Q: What chemical problem does this site on bacterial coproporphyrinogen III oxidase pose for a nanobody?

A: The surface is mostly helical and mixes acidic side chains with leucines and prolines. A binder has to cover nonpolar patches without stranding nearby charges away from water. All structures and outcomes here are computed, and none has been measured in an experiment.

Q: The target sequence is: MNGSATVVRSGCMAKDADMILSEFILLGIGGKELSEENAAQTAKALNIIQPDFIRVHATGIKLESKLGEFVRDGSFTLQSEEGIVIEQKLFLQQLHEMDSYYVNEHIVNLLLEVRGNLRTEKQEMLSTIDRFLTLPPDERLLFTVGRRLNIFFRLDDLKKPKLHQKAGESLQQILSKNPHVDFAALCNYVRQSQI

The starting nanobody is: QVQLQESGGGLVQAGGSLRLSCTASGRTFNSYAMGWFRQAPGKEREFVATVSPFGLTTDYADSVKGRFTISRDNAKNTVYLQMNSLKPEDTAVYYCAAVFRSPTRDPGEYDYWGQGTQVTVSS

Here is the predicted structure of the unmutated complex.
Amino acid sequence: MNGSATVVRSGCMAKDADMILSEFILLGIGGKELSEENAAQTAKALNIIQPDFIRVHATGIKLESKLGEFVRDGSFTLQSEEGIVIEQKLFLQQLHEMDSYYVNEHIVNLLLEVRGNLRTEKQEMLSTIDRFLTLPPDERLLFTVGRRLNIFFRLDDLKKPKLHQKAGESLQQILSKNPHVDFAALCNYVRQSQI
Amino acid sequence: QVQLQESGGGLVQAGGSLRLSCTASGRTFNSYAMGWFRQAPGKEREFVATVSPFGLTTDYADSVKGRFTISRDNAKNTVYLQMNSLKPEDTAVYYCAAVFRSPTRDPGEYDYWGQGTQVTVSS
Repeated sequence: MNGSATVVRSGCMAKDADMILSEFILLGIGGKELSEENAAQTAKALNIIQPDFIRVHATGIKLESKLGEFVRDGSFTLQSEEGIVIEQKLFLQQLHEMDSYYVNEHIVNLLLEVRGNLRTEKQEMLSTIDRFLTLPPDERLLFTVGRRLNIFFRLDDLKKPKLHQKAGESLQQILSKNPHVDFAALCNYVRQSQI
Repeated sequence: QVQLQESGGGLVQAGGSLRLSCTASGRTFNSYAMGWFRQAPGKEREFVATVSPFGLTTDYADSVKGRFTISRDNAKNTVYLQMNSLKPEDTAVYYCAAVFRSPTRDPGEYDYWGQGTQVTVSS
């Protein structure tokens, strides 16, 4: 659990040897309960390591796993898509402006546009996150569903009437089958199937 | 292209209830926020209530809050206005309106309008 000192030492040794270093990080792995701690501890380690690339993945939890047992008994709460984005914002805010490239284009991630060099583009990335978080609730849900169905890839796709209609029809079909659908669980299922 | 048709208006005694319906034609209903507006003789059209495209947010004029409930059934392309505890001041022609994506209190922002249904509340 507290292997962060070993990870920091290994990363620093790789950078000292002039290696190109990529670090992989998981958003949502701590659930709702440890969201702020995950963001803070991960950023702290990466600020010391200063890797060349930070590769970000949203977590997909297999419910048959050990962690899935904690989801079923209620001691671990799956993050919503919005919750993962809020964690990403907290994480990004705590990363120093360094020559690391933030890689966020994996299909498992919600906001593919949040990417770039942390030294020069961090504020643009944060602005994109805020554009999502300040959408009206219906639009946030629609983007989430449309993204998971590969209808939307950019926030501005919401402004395209044909794409908006297509995503809306799909969302209506989901709600017609189950008006009380748990979107956090549904989106987790989609994410875990894409690993 | 959205066509809107209201129904359910009529005469009712003060303290009574009435339910308005508005049915939309077209495949695009799920992309529209819906609103109810009303206009009494000699007055400007005023905001009554709105509902977002999937019902996640609603808004009400202060004069109707707690008495009126807006809802929608996207499977039936229909928006409703349940009006309880009606007062003579609620007498007006009630209009259904649609706007792409984002509900608003401003009638000038709405793209499509129904023809209206009369509601008369007698004392």

With each chain numbered sequentially, rather than by an antibody scheme, how do they meet?

A: The binder's CDR2 loop surrounds target Asp138, with Phe54 reaching toward Leu142 and Leu171. CDR1 lies along the target helix running from His164 to Gln172, and Arg101 in CDR3 forms a salt bridge with target Glu139. Each step is compared with the parent sequence, the best design so far.

Q: What does Phe54Val/Leu56Phe do to the binder?

A: It scores below the parent sequence. Phe54 covers target Asp138, Leu142, Gly168 and Leu171, while Leu56 rests against Pro137, Asp138 and Leu141. The variant cannot be placed reliably, and neither CDR2 substitution can be blamed separately.

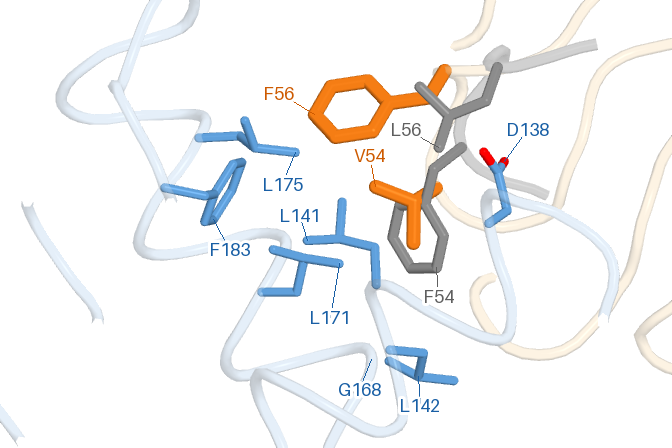
Phe54Val/Leu56Phe near target Asp138, Leu141 and Leu171, with old side chains gray, new ones orange and target residues blue. The close-ups each come from a single predicted structure, whose polar contacts are dashed; the text follows the consensus of the predictions, so the two can differ.

Q: And Pro53Lys/Thr57Glu?

A: The predicted effect is negative. In the parent, Pro53 touches target Asp138 and Thr57 touches Pro137. Two new charges may suit this close-fitting loop poorly, but no dependable pose shows how.

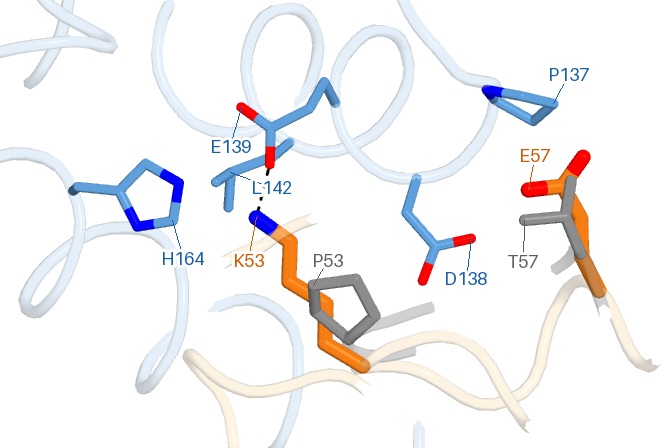
Pro53Lys/Thr57Glu beside target Pro137, Asp138 and Glu139.

Q: How does Phe54Ala/Phe100Tyr fare?

A: It is predicted to weaken binding. Alanine removes the ring lying among the target's leucines, and tyrosine adds a hydroxyl to the CDR3 ring against target His164. The resulting pose is uncertain, and either change could be responsible.

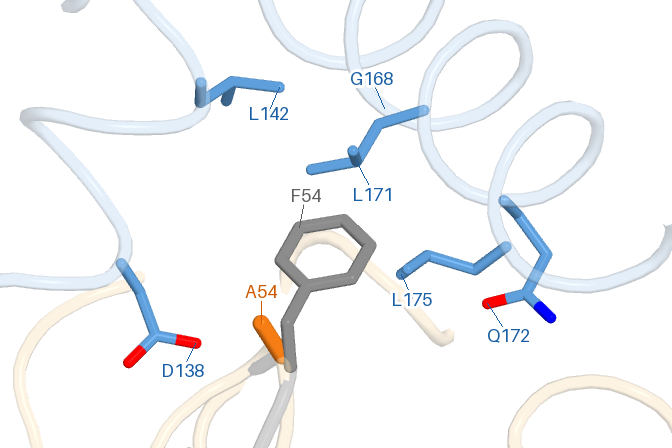
Phe54Ala, overlaid on the parent's pose, with target Leu142, Gly168 and Leu171.

Q: What about Pro53Leu?

A: It scores far above the parent sequence and replaces it. Leucine packs against target Asp138 as proline did, while Leu56 loses target Leu141 and framework Asn74 loses its hydrogen bond to Gln172. These contacts do not explain the gain. Removing proline's backbone constraint might let CDR2 settle better.

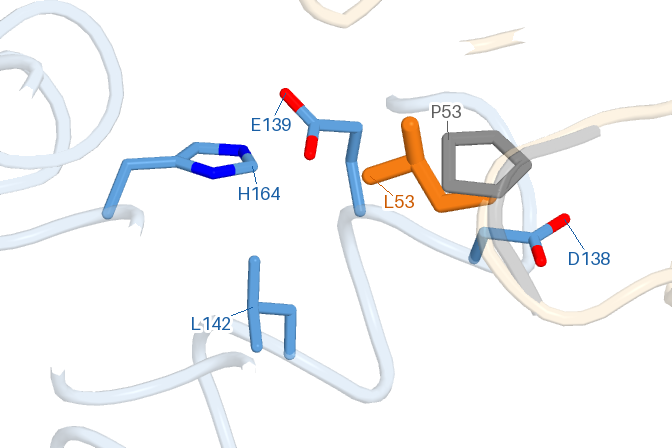
Pro53Leu with target Asp138, Glu139 and Leu142.

Q: With Leu53 in place, what comes of Asn30Ile/Thr57Asp?

A: The pair is predicted to weaken binding. In CDR1, Ile30 adds target Gln172 to asparagine's contact with Gly168, and Phe54 gains Leu175. However, Asp57, still against Pro137, puts a negative charge near target Asp138, and Leu53 loses its packing there. Repulsion plausibly outweighs the added contacts, though the substitutions are not separated.

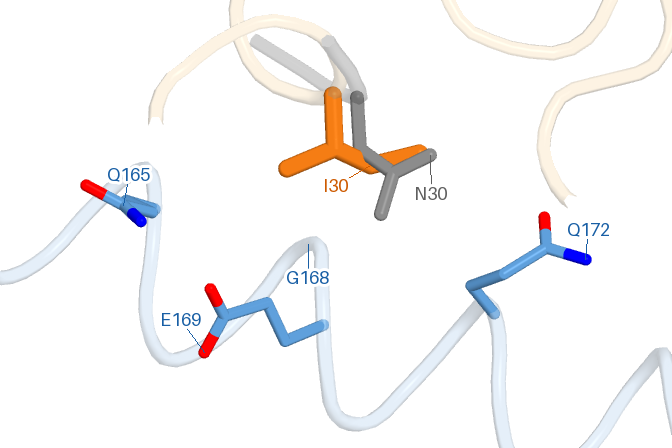
Asn30Ile beside target Gly168 and Gln172.

Q: What happens with Arg101Ile?

A: The predicted effect is strongly negative. Arginine lies against target Glu139, Leu158 and His164 and pairs with the glutamate's charge. The variant has no reliable pose, perhaps because isoleucine offers this partly polar patch no polar partner.

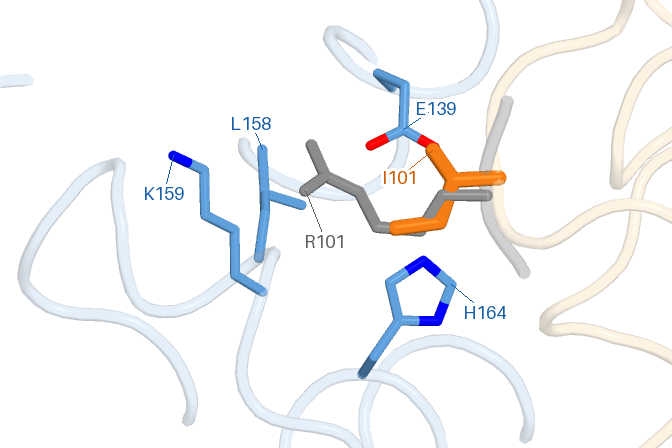
Arg101Ile with target Glu139, Leu158 and His164.

Q: And Arg101His?

A: It scores far below the parent sequence, with no trustworthy pose. Histidine is shorter and mostly uncharged, so it probably cannot reproduce arginine's pairing with target Glu139. Polarity alone seems insufficient.

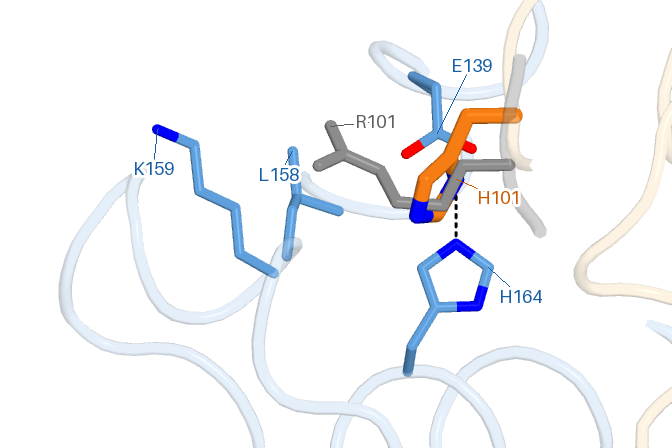
Arg101His with target Glu139, Leu158 and His164.

Q: What does Arg27Val do in CDR1?

A: It scores about level with the parent sequence, which is retained. Arg27 forms a salt bridge with target Glu169 in the starting design, but in this parent it only grazes Gln165 and Glu169. Valine makes no lasting contact, so little appears to be lost.

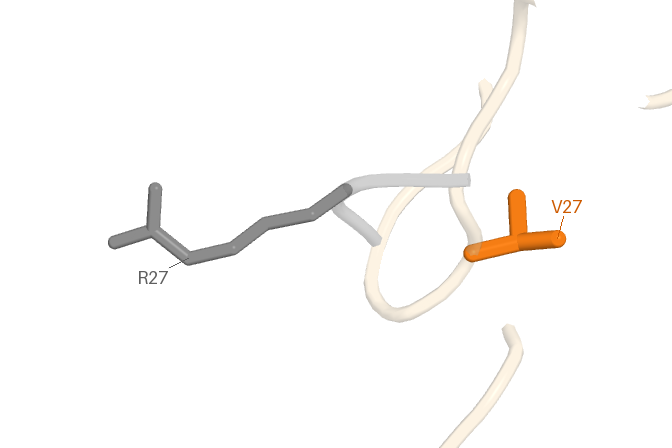
Arg27Val, with the parent overlaid on the new pose and no target residue near enough to draw.

Q: How about Asn30Val/Pro103Arg?

A: This is predicted to strengthen binding, and both substitutions join the parent sequence. Val30 touches target Gly168 and Gln172, where asparagine reached only Gly168. Leu53 gains a backbone hydrogen bond to Asp138, and Phe54 reaches Leu175. Neither proline nor arginine at CDR3 position 103 holds a target contact. Valine fitting against the helix is an appealing explanation, but an indirect effect of Arg103 remains possible.

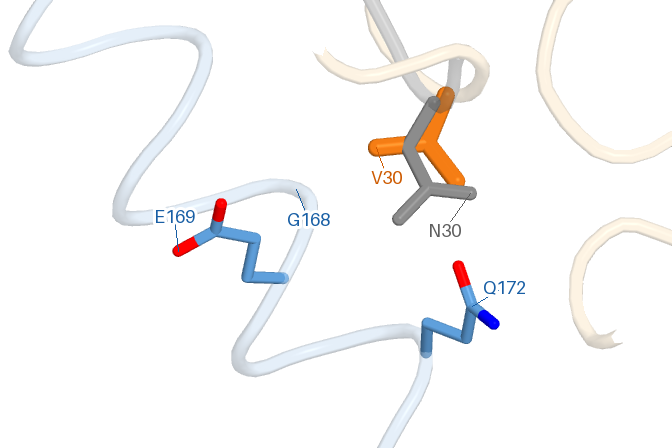
Asn30Val beside target Gly168 and Gln172.

Q: What is the effect of Gly55Leu on that parent?

A: The prediction is negative. Leucine keeps glycine's backbone hydrogen bond to target Asp138 and adds packing on Pro137, Asp138 and Leu141. But Ser52 and Leu53 stop packing on Asp138, and Phe54 trades Gln172 for Leu142. The added bulk seems to shift the loop at its neighbours' expense.

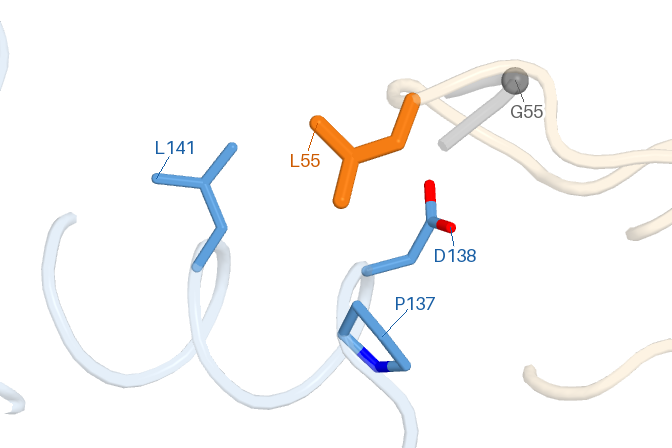
Gly55Leu with target Pro137, Asp138 and Leu141.

Q: And Leu56Asp?

A: It is predicted to weaken binding sharply. Leu56 packs on target Pro137 and Asp138, and its backbone hydrogen-bonds to the latter. No convincing pose remains, plausibly because a close nonpolar fit is replaced by one acid beside another.

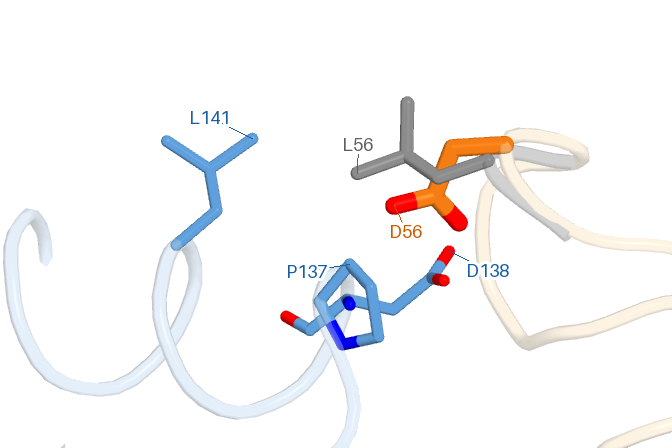
Leu56Asp, overlaid on the parent's pose, with target Pro137 and Asp138.

Q: Where does Ser52Arg/Leu56Ser rank?

A: It scores far below the parent sequence and cannot be placed with confidence. The small Ser52 hydrogen-bonds to target Asp138, and arginine may be too large there despite its complementary charge. Leu56's nonpolar side chain goes too, so the cause is ambiguous.

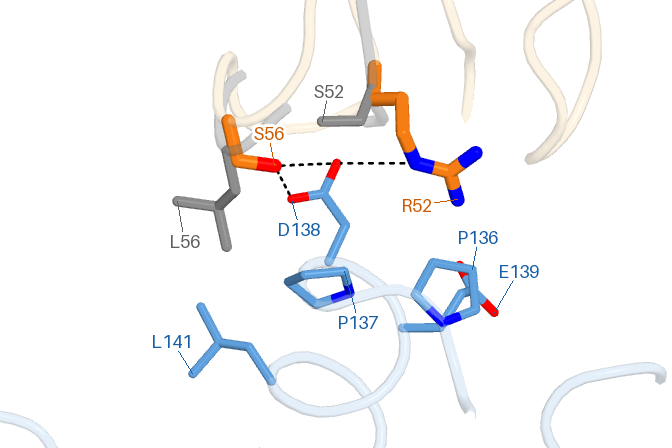
Ser52Arg/Leu56Ser around target Pro137, Asp138 and Glu139.

Q: What does Phe54Tyr do?

A: Its predicted effect is strongly negative. Tyrosine keeps the backbone hydrogen bond and the packing on target Asp138, Leu171 and Leu175, but loses Gly168 and Gln172. The hydroxyl probably fits this largely nonpolar space badly, displacing the ring from the helix.

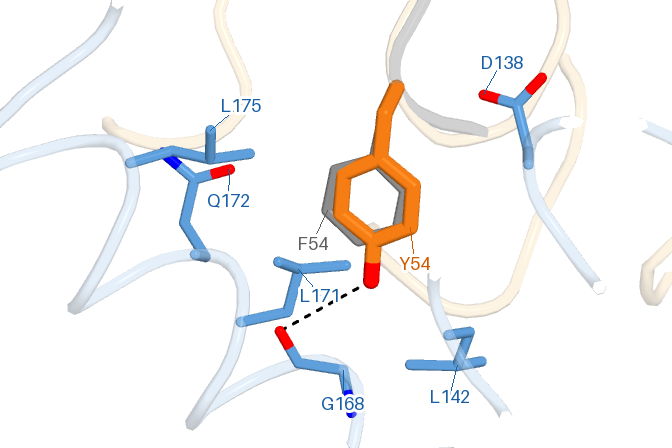
Phe54Tyr with target Gly168, Leu171, Gln172 and Leu175.

Q: And Val30Gly/Arg101Gly?

A: The pair scores far below the parent sequence. Gly30 loses target Gly168 and only brushes Gln172. Gly101 gives up the salt bridge and Leu158, scarcely reaching Glu139 and His164. Binder Thr28 gains Glu169, apparently poor compensation for two missing side chains, whose separate costs are unknown.

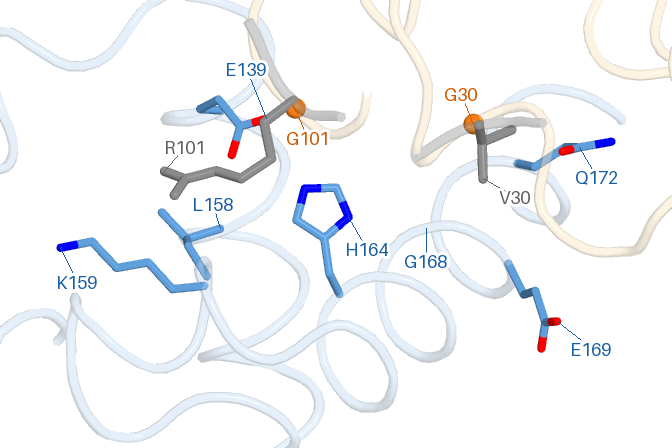
Val30Gly/Arg101Gly with target Glu139, His164, Gly168 and Gln172.

Q: What follows from Arg101Asp?

A: The predicted effect is roughly neutral, and the parent keeps arginine. Aspartate loses the salt bridge and target Leu158 and sits near the like charge of Glu139, while Leu53 loses its contacts with Asp138. Yet Asp101 packs on Glu139 and His164 and hydrogen-bonds to the histidine, and binder Ser102 now hydrogen-bonds to Glu139. This alternative network may offset the losses, so a positive charge is not essential here.

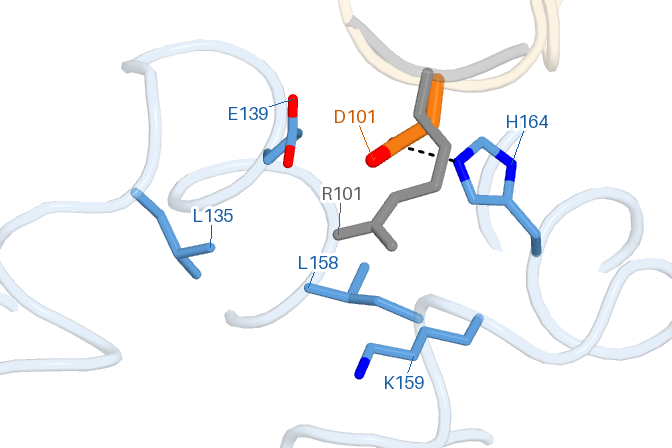
Arg101Asp with target Glu139, Leu158 and His164.

Q: How does Leu56Tyr compare?

A: It is predicted to weaken binding greatly, and its pose is unresolved. Tyrosine is uncharged but bulkier and stiffer than leucine. Together with the aspartate result, this suggests that the spot against target Pro137 and Asp138 selects for shape as well as nonpolar character.

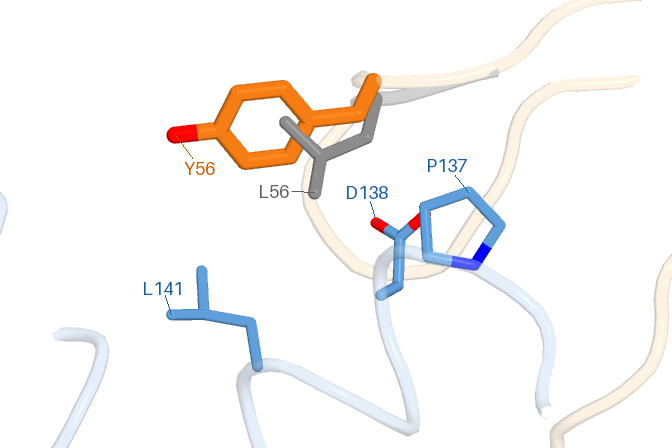
Leu56Tyr, overlaid on the parent's pose, with target Pro137, Asp138 and Leu141.

Q: What about Leu56Ala/Arg101Tyr?

A: It scores far below the parent sequence, without a credible pose. Alanine trims the side chain covering target Pro137, and tyrosine removes the charge paired with Glu139. Either loss could account for the result.

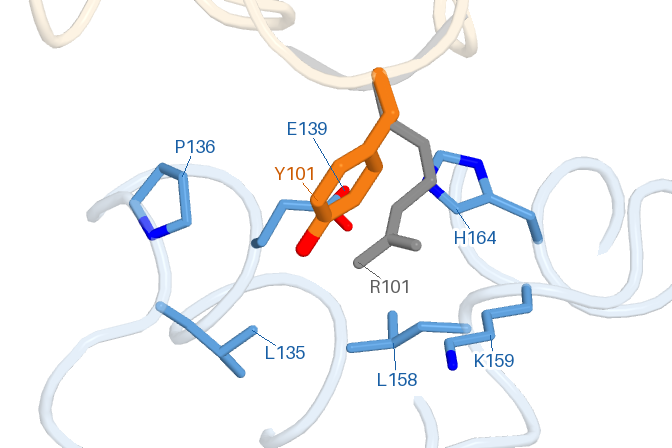
Arg101Tyr, overlaid on the parent's pose, with target Glu139, Leu158 and His164.

Q: And Phe54Leu?

A: The predicted effect is negative. Leucine retains the backbone hydrogen bond and packing on target Asp138 and Leu171, but misses Gly168, Gln172 and Leu175. Binder Leu53 picks up Glu139, while Asn74 loses Gln172. Leucine appears too small to span the surface that phenylalanine covers.

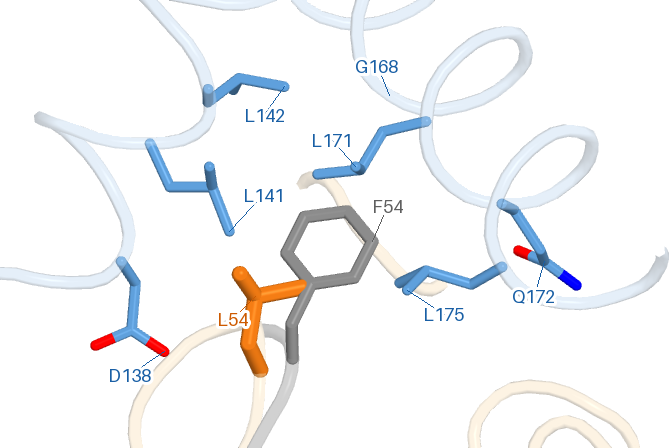
Phe54Leu with target Gly168, Leu171, Gln172 and Leu175.

Q: Which design is best overall?

A: Asn30Val/Pro53Leu/Pro103Arg, which scores far above the starting nanobody, with moderate confidence in its predicted interface. Its sequence is: QVQLQESGGGLVQAGGSLRLSCTASGRTFVSYAMGWFRQAPGKEREFVATVSLFGLTTDYADSVKGRFTISRDNAKNTVYLQMNSLKPEDTAVYYCAAVFRSRTRDPGEYDYWGQGTQVTVSS

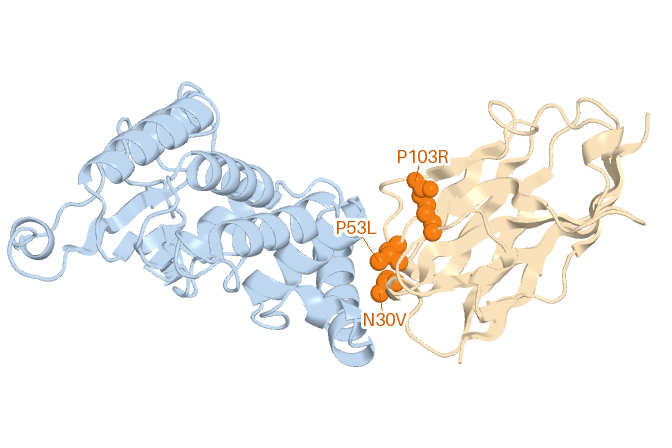
The whole final complex, with the target pale blue, the binder pale orange and the substituted side chains as orange spheres.

Q: What does this target want from a binder?

A: The predictions favor a CDR2 that wraps target Asp138 with hydrogen bonds from Ser52 and the backbone of residues 53 to 56. Within that loop they prefer leucine over proline at 53, phenylalanine at 54 against target Gly168, Leu171, Gln172 and Leu175, glycine at 55, and leucine at 56 against Pro137.

Binder position 101 does best when it establishes polar contacts around target Glu139 and His164, through arginine or, about equally, aspartate assisted by Ser102. Binder Ser31 and Phe100 also engage His164. Valine suits position 30, although its benefit is not separated from that of Arg103, and position 27 seems to matter little.

The predictions disfavor acids in CDR2 near Asp138, extra bulk at 55 or 56, a hydroxyl or smaller side chain at 54, and isoleucine or histidine at 101. Added contacts seem to help only when the fit around Asp138 is preserved.